The target is a putative acetyltransferase from Proteiniclasticum: MRIRGYRKEDLKKIEEIWLKGNREAHAFVAEEFFLDHLPMLGELLPKVTVLVSEEEDTVTGFLGIEDGFILGLFVDPVKQGQGIGRKLLQEAKRKMDTLTLKAFVKNERAVAFYIREGFTQASIELDETTGEEEVTFVWKK

The starting design is an 82-residue minibinder: GRASNEQVEKIIEIIEKYFPGSFPMQRLINALRGLDEGPPKEEVIKTIQAYAKPFKQGYLTREFRRNIKEAFKEILEVLRQN

The two are predicted to dock like this:
């Protein structure tokens, strides 16, 4: 397993991983909604810090960061449980003095992961836009 | 309360202002237009929230997150009018 920077050739596999993650999390939203977002994802990736996990020339996950804010962390579902998310996040910690992200409180798996990875809960607020409670996590070197 | 047709159309205009030419937002607009006339204001809000959730969990910039928040603020102001 290797962590490296994003390359344009990764885009198709990143799109697949991104779609798998969102399809599972948002089953009641039409798949076309996420497909319509793919061009935006492709335009974003070159403009921000993107870390990619790779195994035998195959992308297994990715992590996007904008000015210390974690935009998203995605691992191919068939590769979960192998420490890929942790390795991606460890590389982000090496590059940044502070990392911040937001997660829905009800996403128990993500909440447990970031607590285990040394993030602290800075706040919990009702996000009126979604109607969901949202936790802000902070990690400092 | 219930939203008037005028309020629903104002909400659609706000969405178009913040996200011009957005295919994903067109799906939200179609959902709003598909509501029965005089829909409960809570139903309008829940419809918008359903589309905002995947945006907030997707791979979005901080600027895009800010635009969603600003649009929703304007939408709530429209719905406060009687």
């Amino acid at each position: 397993m290797r962590i490296r920077g994003y390359r344009k050739e990764d885009l198709k596999k990143i799109e697949e991983i991104w779609l798998k993650g969102n399809r599972e999390a948002h089953a009641f939203v039409a798949e076309e909604f996420f497909l319509d977002h793919l061009p935006m994802l492709g335009e974003l990736l070159p403009k921000v810090t993107v870390l990619v996990s790779e195994e035998e020339d195959t992308v297994t996950g990715f992590l996007g960061i904008e000015d210390g804010f974690i935009l998203g962390l995605f691992v191919d579902p068939v590769k979960q449980g192998q420490g890929i998310g942790r390795k991606l996040l460890q590389e982000a910690k090496r590059k940044m003095d502070t990392l911040t992200l937001k997660a829905f409180v009800k996403n128990e798996r993500a909440v447990a992961f970031y607590i285990r990875e040394g993030f602290t809960q800075a706040s919990i607020e009702l996000d009126e836009t979604t109607g969901e409670e949202e936790v802000t996590f902070v990690w400092k070197k | 309360g219930r939203a008037s047709n005028e309020q629903v159309e104002k909400i659609i205009e706000i969405i178009e202002k913040y996200f011009p030419g957005s295919f994903p937002m067109q799906r939200l607009i179609n959902a709003l237009r598909g509501l029965d006339e005089g829909p409960p204001k809570e139903e309008v809000i829940k419809t918008i929230q359903a589309y905002a959730k995947p945006f907030k969990q997707g791979y979005l910039t901080r600027e895009f997150r800010r635009n969603i928040k600003e649009a929703f603020k304007e939408i709530l102001e429209v719905l406060r009018q009687n």

Every structure and every effect on binding described here comes from computation, not experiment.

What is the impact of Q49->E/Y59->R on this binder's binding strength? Predicted binding strength decreases sharply. In the starting design, binder Q49 hydrogen-bonds to the backbone of target E128, while binder Y59 sits in a hydrophobic pocket that includes target L41, L44, F62 and L71. The variant cannot be placed reliably on the target. Burying a charge in that pocket is a plausible cause, but either edit could be responsible.

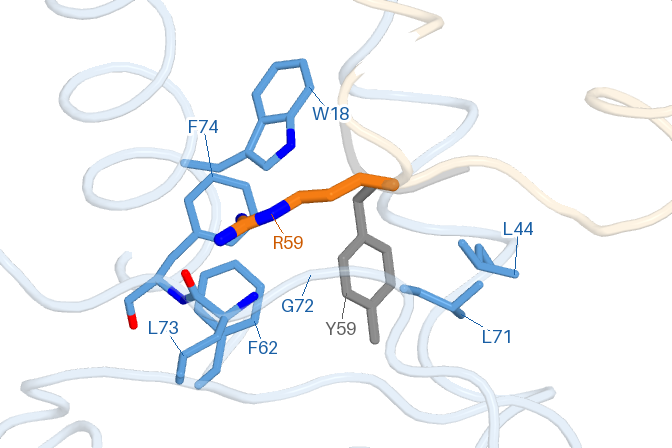
Y59->R, overlaid on the earlier design's pose, with the old side chain gray, the new one orange, and target residues including W18, L44, F62 and L71 blue. The close-ups each come from a single predicted structure, whose polar contacts are dashed; the discussion ignores those that don't recur across predictions.

Could P54->L cost the binder some of its grip on the target? No, the modelled grip tightens, and this variant becomes the running best. In binder helix 3, leucine keeps proline's contacts with target H26, V29 and F33 but loses F34. The contacts do not explain the gain; leucine may simply suit the helix better.

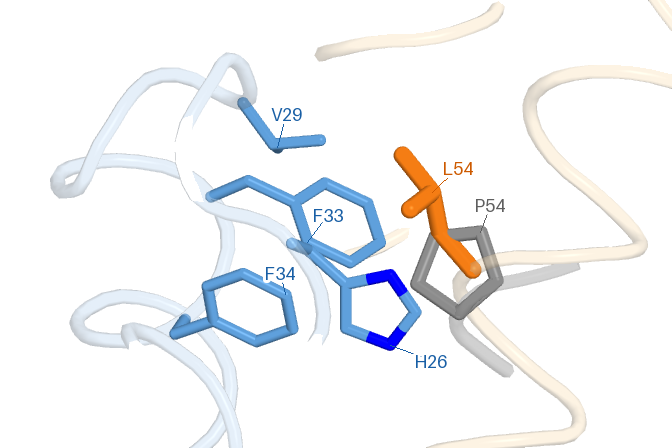
P54->L beside target H26, V29, F33 and F34.

Is there any binding benefit from K56->G? None, it is a predicted liability. The lysine in binder helix 3 forms salt bridges with target D127 and E134 and rests against F104 and T130. Glycine makes no lasting contact, and its flexibility may also destabilize the helix.

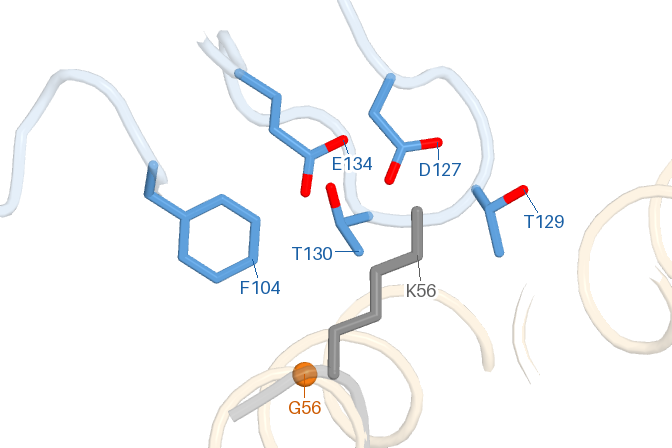
K56->G with target F104, D127, T130 and E134.

What happens to affinity for the target when I48->R is introduced? Predicted affinity falls steeply. The isoleucine in binder helix 3 only grazes target T129, yet with arginine no dependable binding arrangement emerges. So little contact cannot explain the loss, which may instead reflect disruption of the binder's own packing.

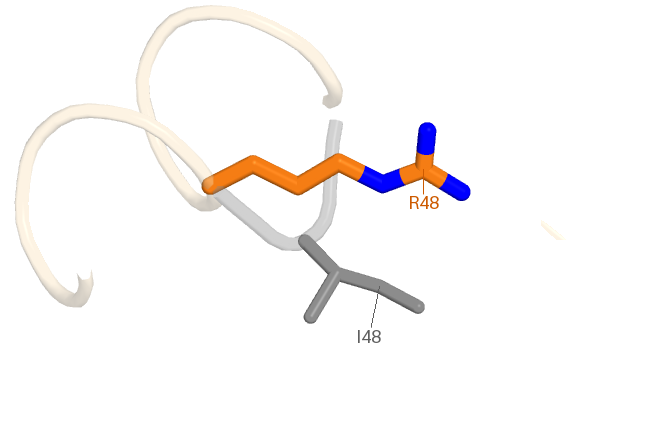
I48->R, overlaid on the earlier design's pose, with no target residue near enough to draw.

Does P24->N/R65->S do anything to binding at all? Yes, it is predicted to weaken it greatly. In the running best, P24 in helix 2 touches target H37, while R65 in helix 4 lies against target F69 and pairs with E134. The variant's position on the target is uncertain, and the effects of the two edits cannot be separated.

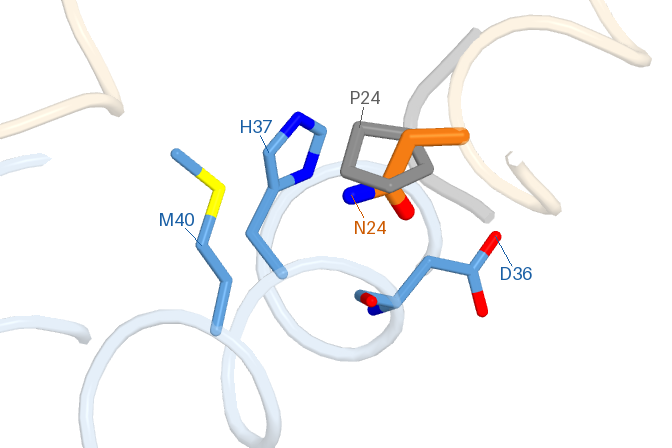
P24->N near target D36, H37 and M40.

How does P24->D/Q57->H affect binding strength? Computed binding strength drops a long way. The edits replace the binder proline next to target H37 and a helix 3 glutamine that hydrogen-bonds to target H26 and touches F104. No trustworthy complex results. Both variants that replace P24 fare badly, suggesting that the proline matters, although neither isolates it.

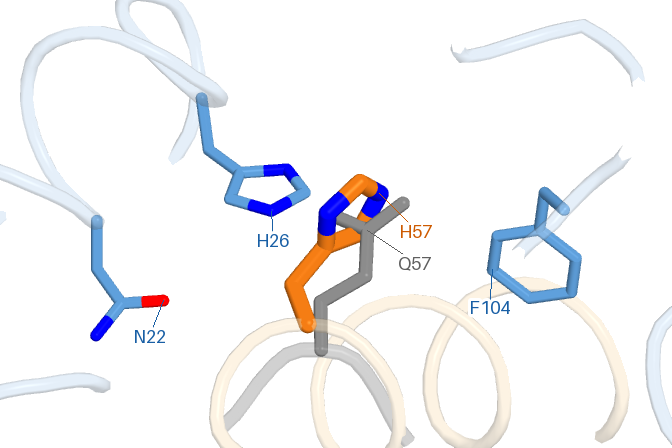
Q57->H with target N22, H26 and F104.

Could Y59->S cost the binder some of its hold? Yes, the predicted hold loosens. From a binder loop, tyrosine reaches target W18, L41, L44, F62, L71, G72 and F74. Serine hydrogen-bonds to the backbone of target L71 but otherwise touches only F74, probably leaving too much of the hydrophobic pocket empty.

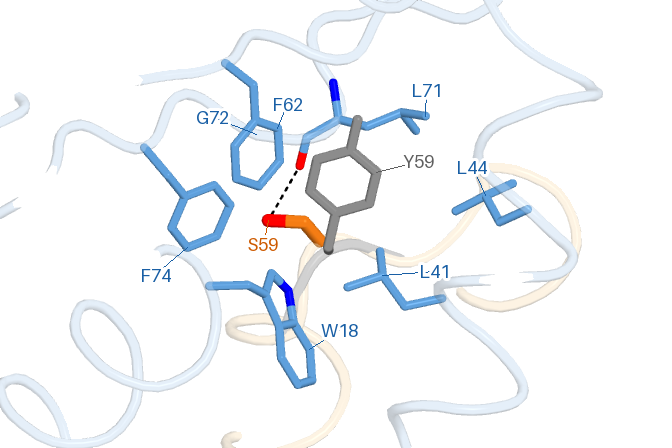
Y59->S among target W18, L41, L44, F62, L71 and F74.

Does Y59->F bring any binding benefit? Yes, a predicted benefit, and the edit is carried forward. Phenylalanine gives up tyrosine's hydrogen bond to the backbone of target G64 and its contact with W18, but stays in the pocket and now reaches target L45. The site seems to prefer a plain aromatic ring, perhaps because that hydrogen bond does not repay the cost of burying a hydroxyl.

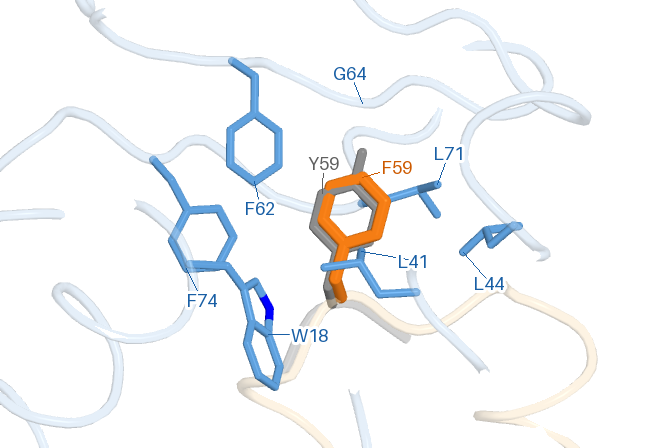
Y59->F among target L41, L44, F62, G64 and L71.

What happens to affinity with F23->L/I68->M? Modelled affinity rises, and both edits join the running best. Binder position 23 in helix 2 still touches target D36, and position 68 in helix 4 still touches target T129. Binder A52 and K56 gain contacts with the target's T129–T130 loop, while binder P24 loses target H37 and binder K69 loses target T129. A better fit against that loop may help, but neither edit can be credited alone.

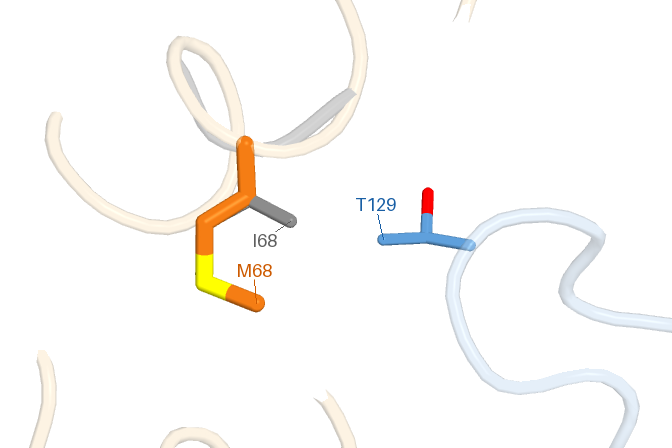
I68->M beside target T129.

Does Q49->S make any difference to binding? Yes, it is expected to weaken it. The glutamine in binder helix 3 hydrogen-bonds to the backbone of target E128, whereas the shorter serine bonds to that of T129. Binder A52, K56 and M68 also lose contacts with this target loop, suggesting that glutamine's reach helps seat it.

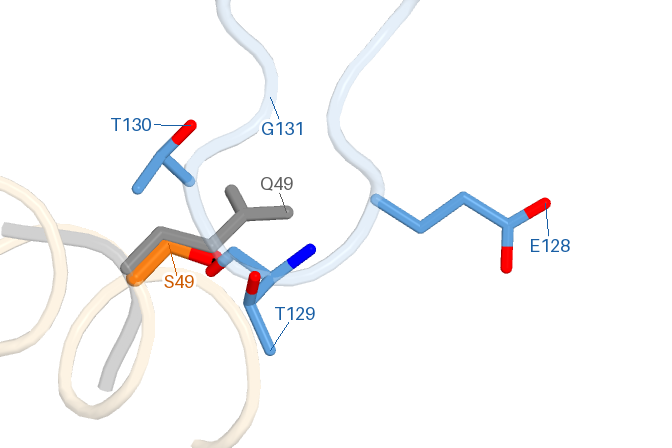
Q49->S against target E128, T129, T130 and G131.

What impact does K56->T have on binding strength? Predicted binding strength is essentially unaffected, and the running best keeps lysine. Threonine loses the salt bridges to target D127 and E134 but still touches F104. The earlier penalty for glycine therefore seems to come from lost packing or helix stability more than from lost charge.

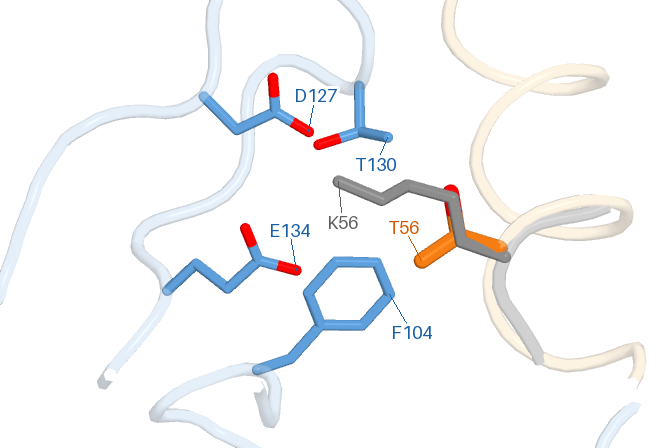
K56->T with target F104, D127, T130 and E134.

Might Q49->D cost the binder some grip? Yes, the computed grip loosens severely. Aspartate touches target T130 but loses the hydrogen bond to the E128 backbone, and binder Q57 loses its bond to target H26. Aspartate fares worse than serine here, plausibly because its negative charge sits near acidic target residues such as E128.

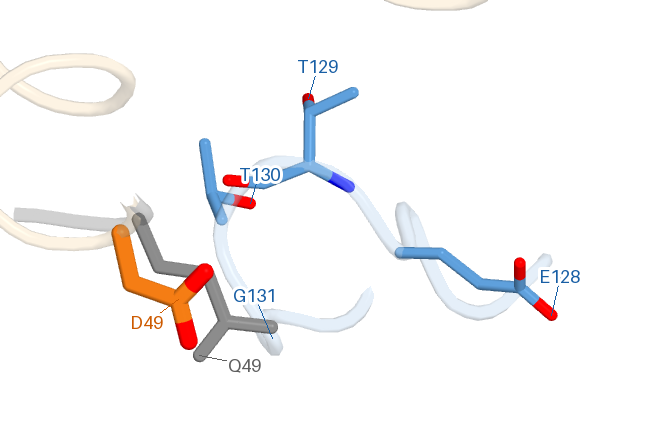
Q49->D against target E128, T129, T130 and G131.

Is any binding benefit gained from R65->G? None, the prediction makes it a liability. Arginine lies against target F69 and forms a salt bridge with E134, and glycine keeps neither interaction. Those losses, or a less stable binder helix 4, could account for the decline.

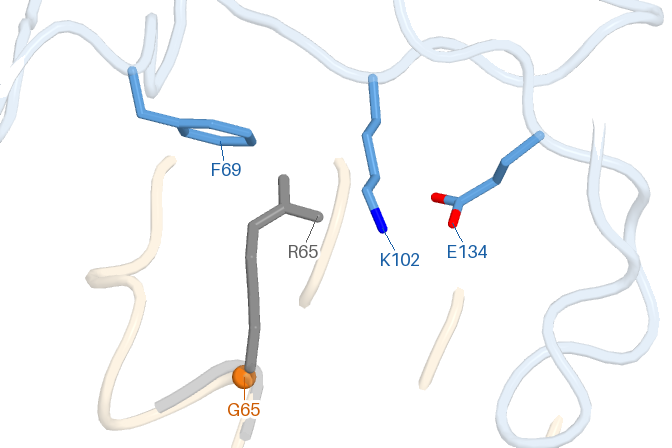
R65->G with target F69, K102 and E134.

How does affinity respond when Q57->S is introduced? Predicted affinity holds steady, and the running best keeps glutamine. Serine loses contact with target F104 but preserves the hydrogen bond to H26 and adds one to N22. A smaller polar side chain appears to be enough here.

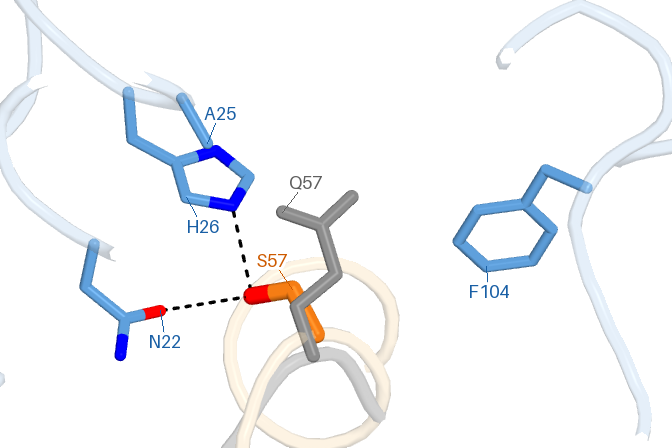
Q57->S with target N22, A25, H26 and F104.

Does T61->S/R62->L do anything to binding? Yes, it strengthens it in the prediction, and both edits are kept. In the binder loop, serine retains threonine's contact with target L44 but not E66. In binder helix 4, leucine keeps the backbone hydrogen bond to target E66 and the contact with F69, and now also leans on E66. The gain comes despite binder R65 losing its salt bridge to target E134, and this variant alone cannot assign it to either edit.

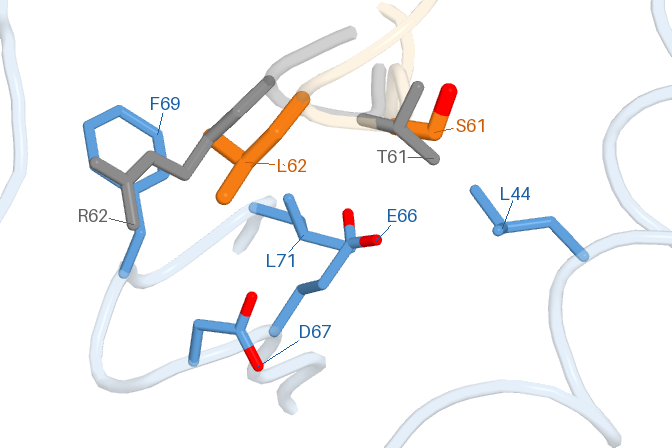
T61->S/R62->L with target L44, E66, D67, F69 and L71.

What does L54->V do to binding strength? Modelled binding strength is about the same, so leucine stays. Valine keeps the contacts with target H26 and F33 and trades V29 for F34. Either aliphatic side chain seems to suit this largely aromatic patch.

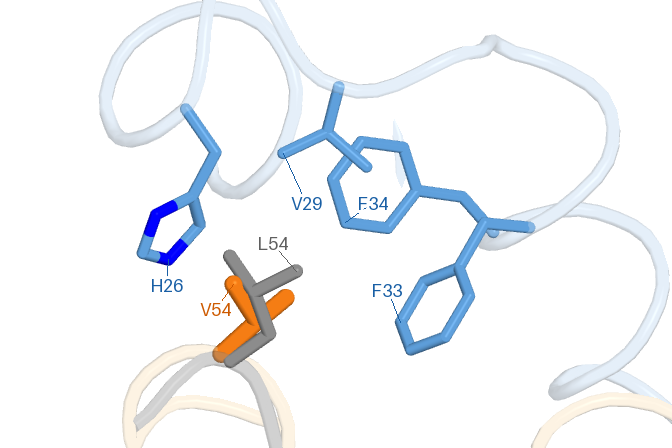
L54->V beside target H26, V29, F33 and F34.

Could L62->R cost the binder any of its grip? No, the predicted grip stays much as before, and the running best retains leucine. Arginine preserves the interactions with target E66 and F69 and adds a salt bridge to D67, with no evident reward. Since restoring arginine changes little, the earlier paired gain probably owes more to T61->S, though the contacts do not show why.

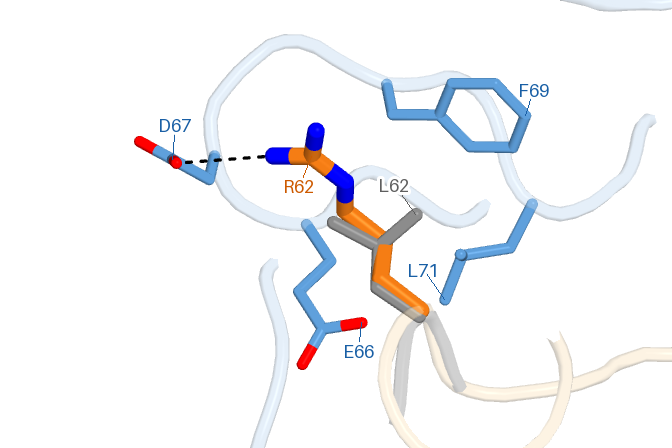
L62->R with target E66, D67, F69 and L71.

Does R27->K/F72->L offer any binding benefit? None, it is a computed liability. Lysine in binder helix 2 keeps arginine's contacts with target E32, F33 and D36 and adds a salt bridge to E32. Leucine in binder helix 4 touches target E128 and T129, as phenylalanine does. The contacts leave the loss unexplained, and either edit may cause it.

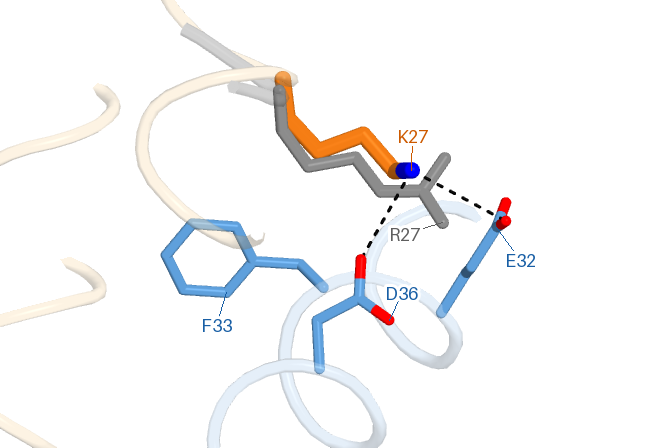
R27->K with target E32, F33 and D36.

The best design overall carries F23->L/P54->L/Y59->F/T61->S/R62->L/I68->M. Its interface is modelled with confidence, and it is predicted to bind far better than the start. Its sequence is: GRASNEQVEKIIEIIEKYFPGSLPMQRLINALRGLDEGPPKEEVIKTIQAYAKLFKQGFLSLEFRRNMKEAFKEILEVLRQN

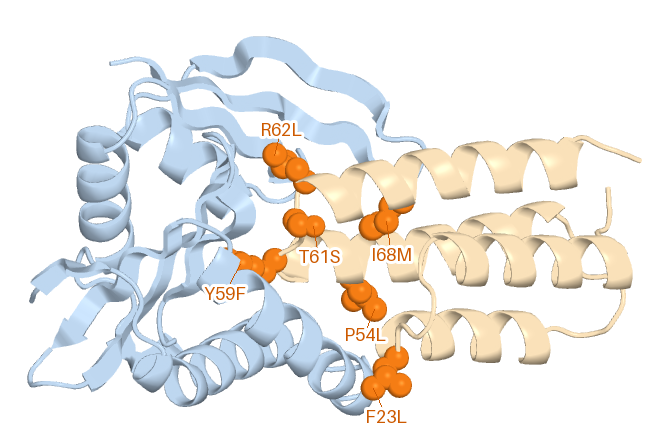
The final complex, with the target pale blue, the binder pale orange, and the side chains that differ from the start as orange spheres.

The predictions favor an aromatic ring at binder position 59, with phenylalanine the best of those tried, to fill the pocket around target L41, L44, F62 and L71. They favor leucine or valine over proline at binder position 54, against target H26 and F33, and glutamine at binder position 49 to reach the backbone of target E128. Serine at binder position 61 probably helps, while binder L23 and M68 are supported only as a pair.

Elsewhere on the binder, position 56 accepts lysine or threonine, 57 glutamine or serine, and 62 leucine or arginine, so individual salt bridges appear to count for less than packing. The predictions argue against glycine at 56 or 65, serine at 59, a short or acidic side chain at 49, and arginine at 48. They also lean toward keeping binder P24, R27 and F72, although that evidence comes only from paired edits.